Biochemist: Which surface of the target does this nanobody cover?

Structural biologist: A patch of strands and neighboring loops on the PH domain of Caenorhabditis elegans unc-112. All structures and outcomes here are model predictions, and experiments might show otherwise.

Biochemist: Both chains are numbered sequentially, without an antibody scheme.

The target is: VPELADYLKYMKPKKLAAFKGFKRAFFSFRDLYLSYHQSSSDVNSAPLGHFSLKGCEVSQDVSVGQQKYHIKLLLPTAEGMIDFILKCDSEHQYARWMAACRLASR

The starting nanobody is: QVQLVESGGGLVQAGGSLRLSCAASGFTFSFEDMYWYRQAPGKEREWVAAIKDDGSRTEYADSVKGRFTISRDNAKNTVYLQMNSLKPEDTAVYYCYVSLLLDYWGQGTQVTVSA

A model of the two together, with the target as the first chain:
């Protein structure tokens, strides 16, 4: 399974939160896990998030005008299914990360 | 480990003031929006205030607008809630909250406002 690491943007649509919008982070895909840090220089520190994609639903997010390069992850948690959206900056990045997410979701 | 620790609660007369603090650790505080919630006995936990990661924007529940002020000090990994003109209906346990992948809550601090 190929390892990936890129800056991506992400958003977790939250019913409890007052603020919406994408934040930037350095994402790593390794051992079927997704992790993210503030920057590539922080990767040896505790990640901002670290989770398995096993059992998640992976789709292209087309909810706003055929938004290019959005990957929607529907993650199973103890609190139910939650959305986690990745935003890639190019078709190439999107193709690589979508493939990785679909593989890890099995 | 993500940890949120509230302090500053207590008993106060109506019309009084309190300042709550929430010390955060185990995550990059300056990258996360922070929130205050409260829960009165027999009621659902309700949102009170929110502040952007860089402090540039704040939002408040209608019931506290003009009386409460949320602020943060990213150098100290701390979020604050200044509560003025307190009313008996502000009596509740106040919780600090952050949403990373999962939702994290502090243990809460009791605020009691006597008539």
């Amino acid at each position: 399974v190929p390892e990936l690491a890129d800056y991506l943007k992400y958003m977790k649509p939250k019913k409890l939160a007052a603020f919406k919008g994408f934040k930037r982070a350095f994402f790593s895909f390794r051992d079927l896990y997704l992790s993210y840090h503030q920057s590539s220089s922080d990767v040896n520190s505790a990640p901002l998030g670290h989770f398995s994609l096993k059992g998640c639903e992976v789709s292209q997010d087309v909810s706003v005008g055929q938004q290019k390069y959005h990957i929607k992850l529907l993650l199973p948690t103890a609190e139910g299914m939650i959305d986690f959206i990745l935003k890639c900056d190019s078709e190439h990045q999107y193709a690589r990360w979508m493939a990785a997410c679909r593989l890890a979701s099995r | 480990q993500v940890q949120l620790v509230e302090s500053g609660g207590g008993l106060v007369q109506a019309g009084g003031s309190l300042r709550l603090s929430c010390a955060a650790s185990g995550f990059t505080f300056s990258f996360e929006d922070m929130y205050w919630y409260r829960q009165a006995p027999g009621k659902e936990r309700e949102w009170v205030a929110a502040i952007k990661d860089d402090g540039s924007r704040t939002e408040y529940a209608d019931s506290v607008k003009g009386r409460f002020t949320i602020s943060r000090d990213n150098a100290k990994n701390t979020v604050y809630l200044q509560m003025n003109s307190l009313k008996p209906e502000d009596t509740a346990v106040y919780y600090c909250y952050v949403s990373l992948l999962l939702d994290y809550w502090g243990q809460g601090t009791q605020v009691t406002v006597s008539a």

What does S99D in the binder's CDR3 do?

Structural biologist: S99 has no assignable contacts, since the starting design cannot be placed reliably. The variant scores far above it and becomes the best design so far. D99 forms a salt bridge with target K12 and a backbone hydrogen bond to target K23, so negative charge probably suits this lysine-rich patch.

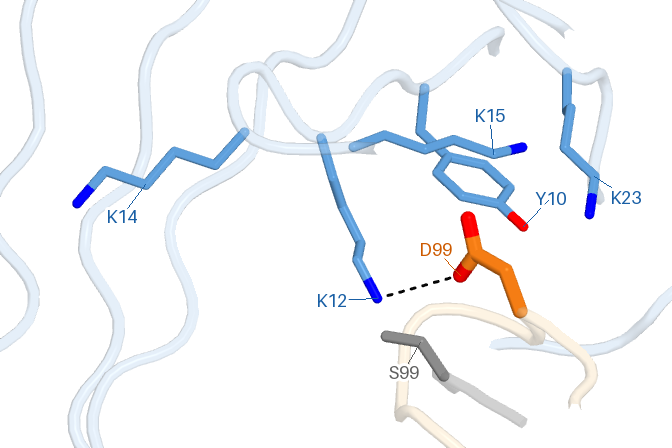
S99D near target Y10, K12, K14, K15 and K23, with the old side chain gray, the new orange and target residues blue. Each close-up shows one of several predicted models, with close polar atoms joined by dashes; the description keeps to bonds found in a majority of the models.

Biochemist: What about adding Y97Q and D103H in CDR3?

Structural biologist: Y97 grazes target K12, while D103 forms a salt bridge with it. The pair is computed to be unfavorable. The binder shifts, with Q97 hydrogen-bonding to target K15 and H103 to target E79. Losing the acid may matter, but neither mutation is isolated.

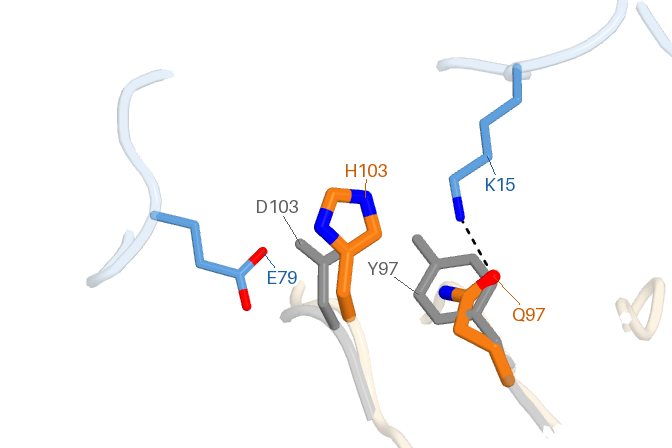
Y97Q and D103H with target K15 and E79.

Biochemist: And L100N with L101D, in the same loop?

Structural biologist: L100 rests against target Q38 and L48, and L101 nestles among target Y10, Y36, F51 and F84. This variant is expected to reduce affinity greatly. In a shifted pose, N100 brushes target K12 and D101 pairs with its charge, apparently a poor trade for hydrophobic packing.

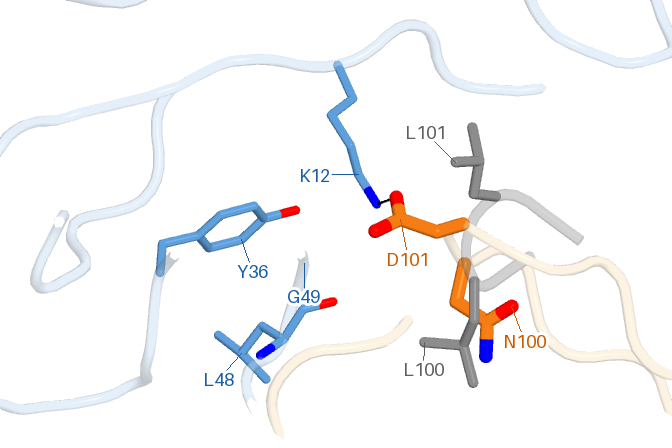
L100N and L101D with target K12, Y36 and L48.

Biochemist: How about L101F with K52N in CDR2?

Structural biologist: L101 occupies that aromatic pocket, and K52 lies against target F19. The variant scores far below the best design so far. N52 still meets F19, and F101 contacts target F27, Y36, F51, L75 and F84, but binder L102 loses target F51. The larger ring may crowd its neighbor, though K52N could also contribute.

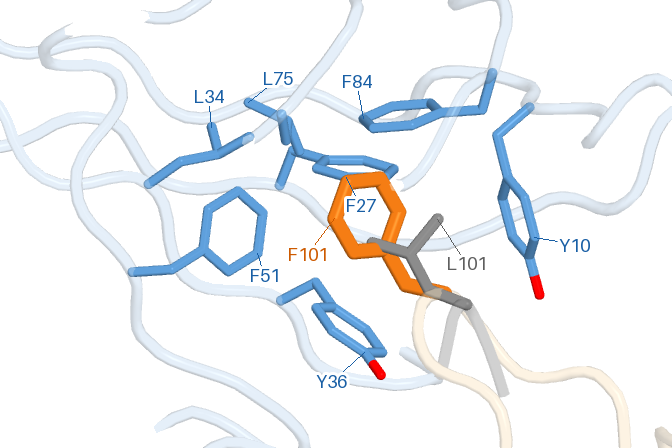
L101F among target Y10, F27, Y36, F51, L75 and F84.

Biochemist: And L101M with I51P in CDR2?

Structural biologist: The pocket leucine changes again, along with an isoleucine that only skims target F19. By the model, binding is much less likely. The pose shifts, and M101 meets target I82 instead of the aromatics. Flexible methionine may fit less well, or proline may distort CDR2.

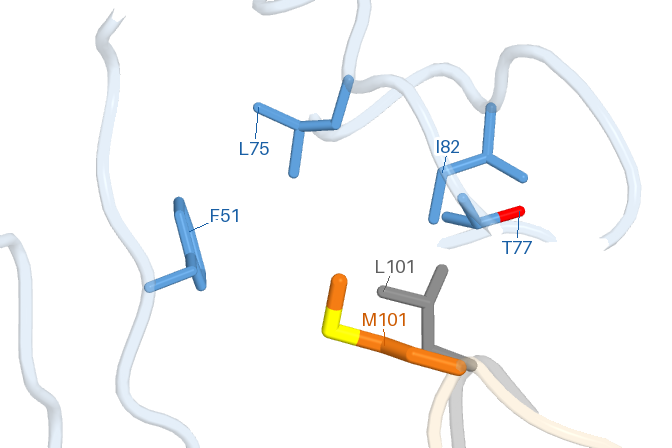
L101M with target F51, L75, T77 and I82.

Biochemist: What does K52E do alone?

Structural biologist: It replaces the lysine lying against target F19, and is computed to be strongly unfavorable. E52 keeps F19 and forms salt bridges with target K14 and K23, but in a different pose. An acid here may draw the binder into a poorer arrangement.

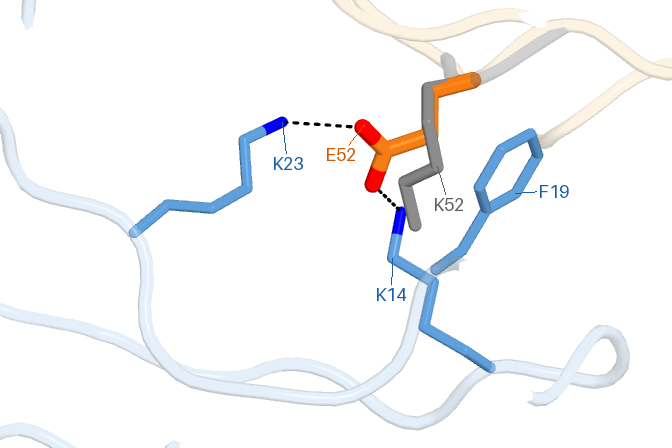
K52E with target K14, F19 and K23.

Biochemist: What about T28I and E32D in CDR1?

Structural biologist: T28 makes a backbone hydrogen bond to target Q38, while E32 hydrogen-bonds to Q38 and forms a salt bridge with target K23. Together the mutations are expected to reduce affinity sharply. No reliable pose emerges. Aspartate may be too short for those partners, though T28I could matter too.

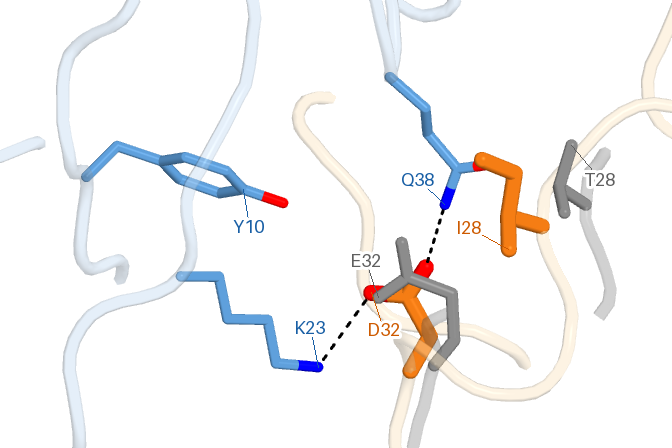
T28I and E32D with target Y10, K23 and Q38.

Biochemist: And L100F by itself?

Structural biologist: L100 sits against target Q38 and L48. With phenylalanine, the design is far less likely to bind, by the model. Its placement becomes uncertain, so I can only suggest that a rigid ring is too bulky there.

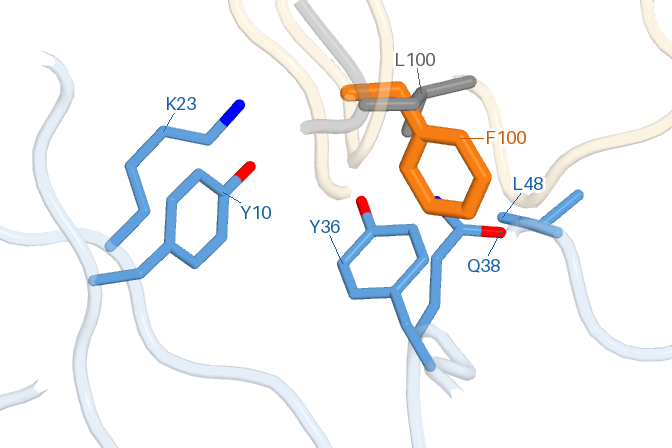
L100F overlaid on the earlier pose, with target Y36, Q38 and L48.

Biochemist: What happens with F27S in the binder's CDR1?

Structural biologist: That phenylalanine only brushes target Q38 and L48. Serine scores far below it. S27 has no lasting target contact, the binder shifts, and its T28 and E32 lose their hydrogen bonds to target Q38. The ring may support CDR1's shape.

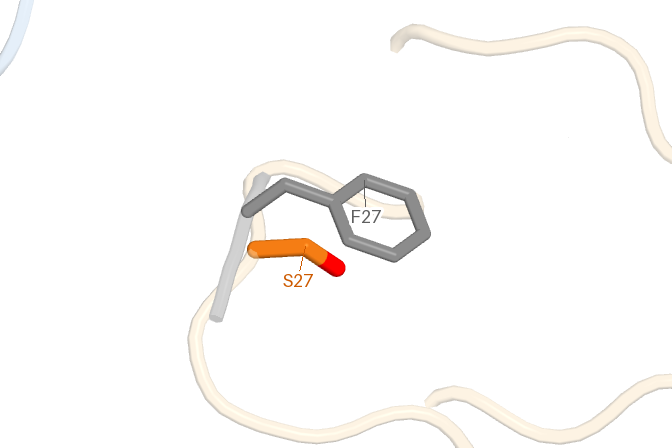
F27S, with no target residue close enough to draw.

Biochemist: And F27V?

Structural biologist: Replacing the same lightly touching ring with valine is computed to be very unfavorable. V27 also lacks a steady contact, and the same hydrogen bonds disappear as the pose moves. Hydrophobicity alone seems insufficient, so size or shape may count.

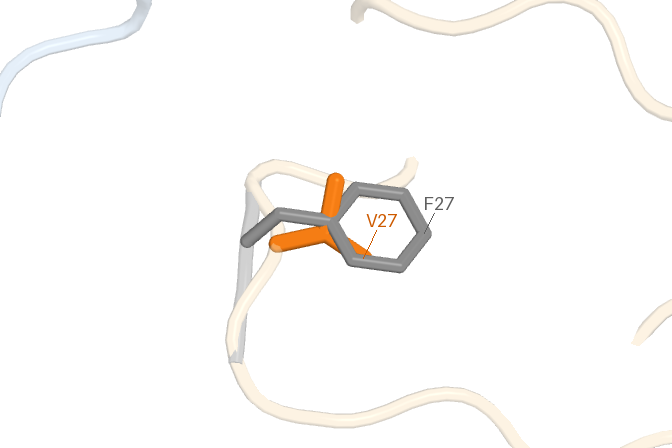
F27V, with no target residue within drawing range.

Biochemist: What about Y97I in CDR3?

Structural biologist: Y97 makes only glancing contact with target K12. The mutation is expected to reduce affinity substantially. I97 grazes target K15, and the shifted binder loses CDR1 bonds to target Q38 and K23. Tyrosine's own contacts don't explain this; perhaps it braces CDR3.

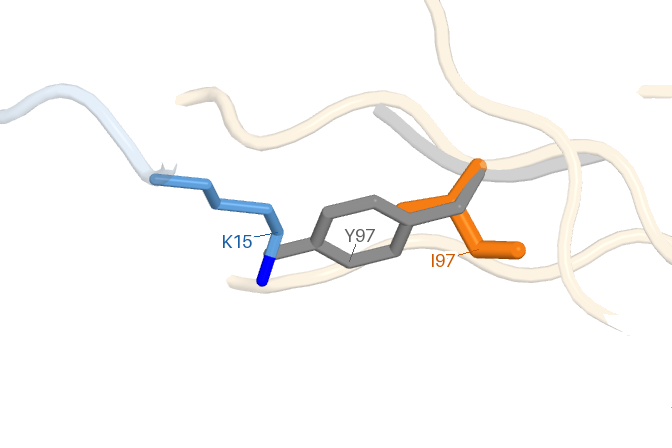
Y97I with target K15.

Biochemist: And F27L with Y35D, both in CDR1?

Structural biologist: Binder F27 skims target Q38 and L48, and Y35 leans on target A18 and F19. This variant scores above the best design so far and takes its place. L27 grazes Q38, while D35 sits against target A17 and hydrogen-bonds to the backbone of A18. A small hydrogen-bond acceptor may suit that loop, although either mutation could be responsible.

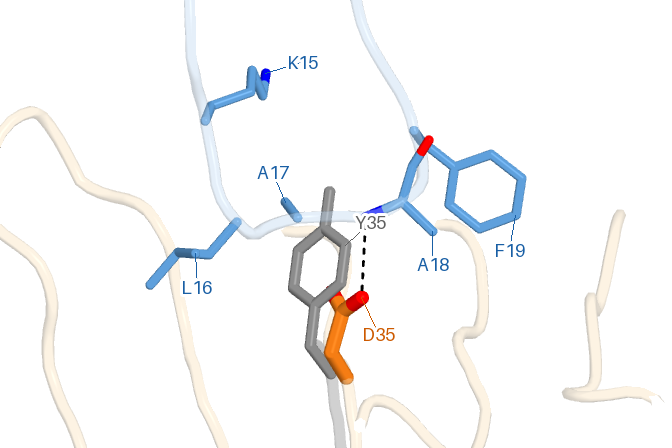
Y35D beside target A17, A18 and F19.

Biochemist: From there, what do L27F and L100M do?

Structural biologist: L27 has that faint contact with target Q38, and L100 now rests on target L48. The pair is expected to enhance affinity, and both are carried forward. The restored F27 still only grazes Q38, whereas M100 contacts Q38 and L48 and makes a backbone hydrogen bond to target K12. Methionine's flexible reach may help, but so may the returning ring.

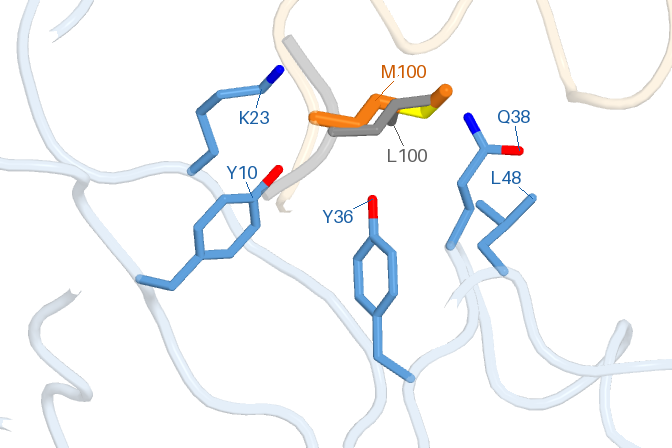
L100M with target Y10, K23, Y36, Q38 and L48.

Biochemist: How about F27Y with R57H in CDR2?

Structural biologist: Binder F27 brushes target Q38, and R57 lies against target F19. The variant scores about level, so the best design so far stays. Y27 packs against Q38 and H57 keeps F19, suggesting both positions tolerate these rings.

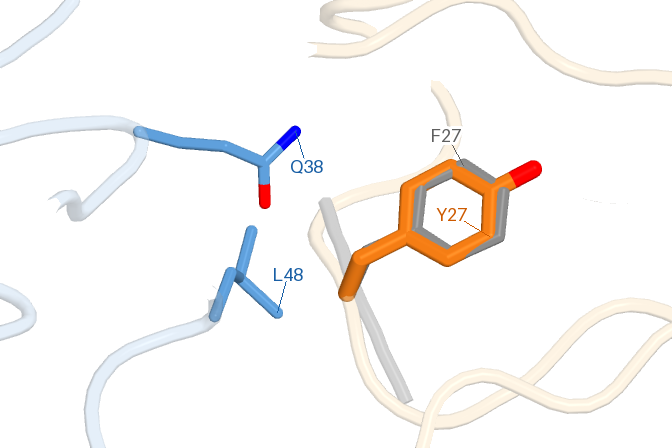
F27Y with target Q38 and L48.

Biochemist: And F27N with Y97D?

Structural biologist: Binder F27 still skims target Q38, while Y97 in this design packs against target L16 and A17. By the model, the variant is much less likely to bind. It has no dependable pose. Small polar replacements may undermine both loops, consistent with earlier variants at these positions.

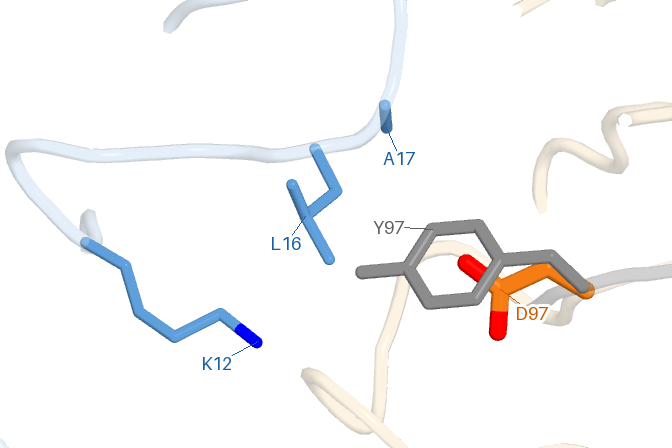
Y97D overlaid on the earlier pose, with target K12, L16 and A17.

Biochemist: What about G26W and F31Y in CDR1?

Structural biologist: G26 just reaches target L48, and F31 rests on target Q38. The pair is computed to be roughly neutral and is not kept. W26 and Y31 make the same contacts, so the extra bulk probably adds little to the interface.

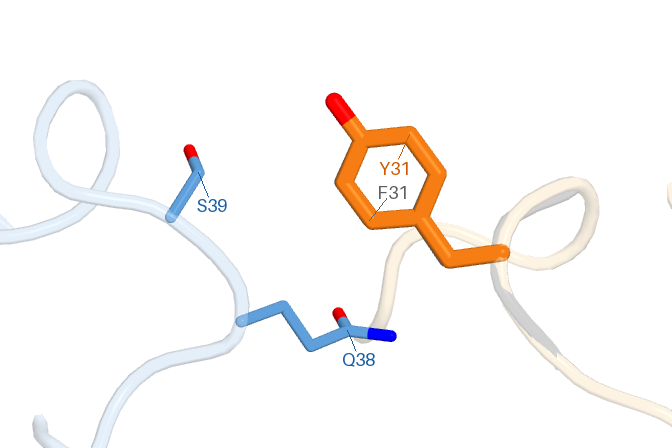
F31Y with target Q38 and S39.

Biochemist: Which design comes out best overall?

Structural biologist: The one carrying Y35D, S99D and L100M. It scores far above the start, with a confidently predicted interface.

Its sequence is: QVQLVESGGGLVQAGGSLRLSCAASGFTFSFEDMDWYRQAPGKEREWVAAIKDDGSRTEYADSVKGRFTISRDNAKNTVYLQMNSLKPEDTAVYYCYVDMLLDYWGQGTQVTVSA

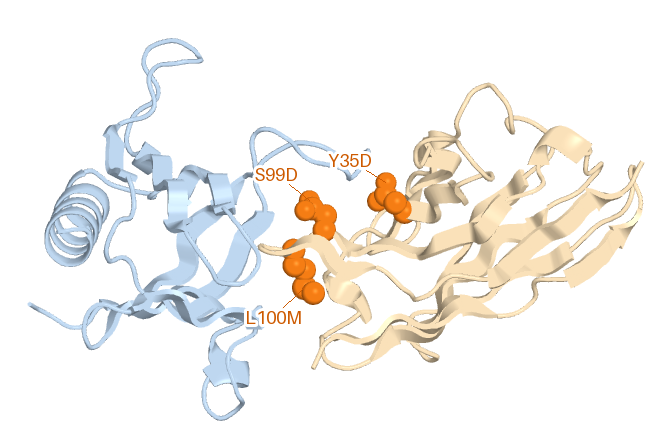
The whole final complex, with the target pale blue, the binder pale orange and side chains that differ from the start as orange spheres.

Biochemist: So what does this target want from a binder?

Structural biologist: The predictions favor a CDR3 with acids flanking hydrophobic residues. Binder D99 pairs with target K12 and K15, and D103 with K12. Between them, M100 lies on target Q38 and L48, L101 fills the aromatic pocket, and L102 covers target F51 and I82.

In CDR1, they favor T28, F31 and E32 against target Q38, with E32 also reaching target K23, and small, polar D35 at the backbone of target A18. Binder Y97 covers target L16 and A17, while CDR2 gathers around target F19. Binder position 27 appears to need a large side chain such as phenylalanine, tyrosine or leucine, despite little contact.

On the binder, they argue against serine or valine at 27, glutamate at 52 and phenylalanine at 100. Every variant replacing Y97 or L101 also scores lower, although L101 never changes alone. Acids are favored only at particular positions, since a new salt bridge that comes with a displaced binder brings no predicted gain.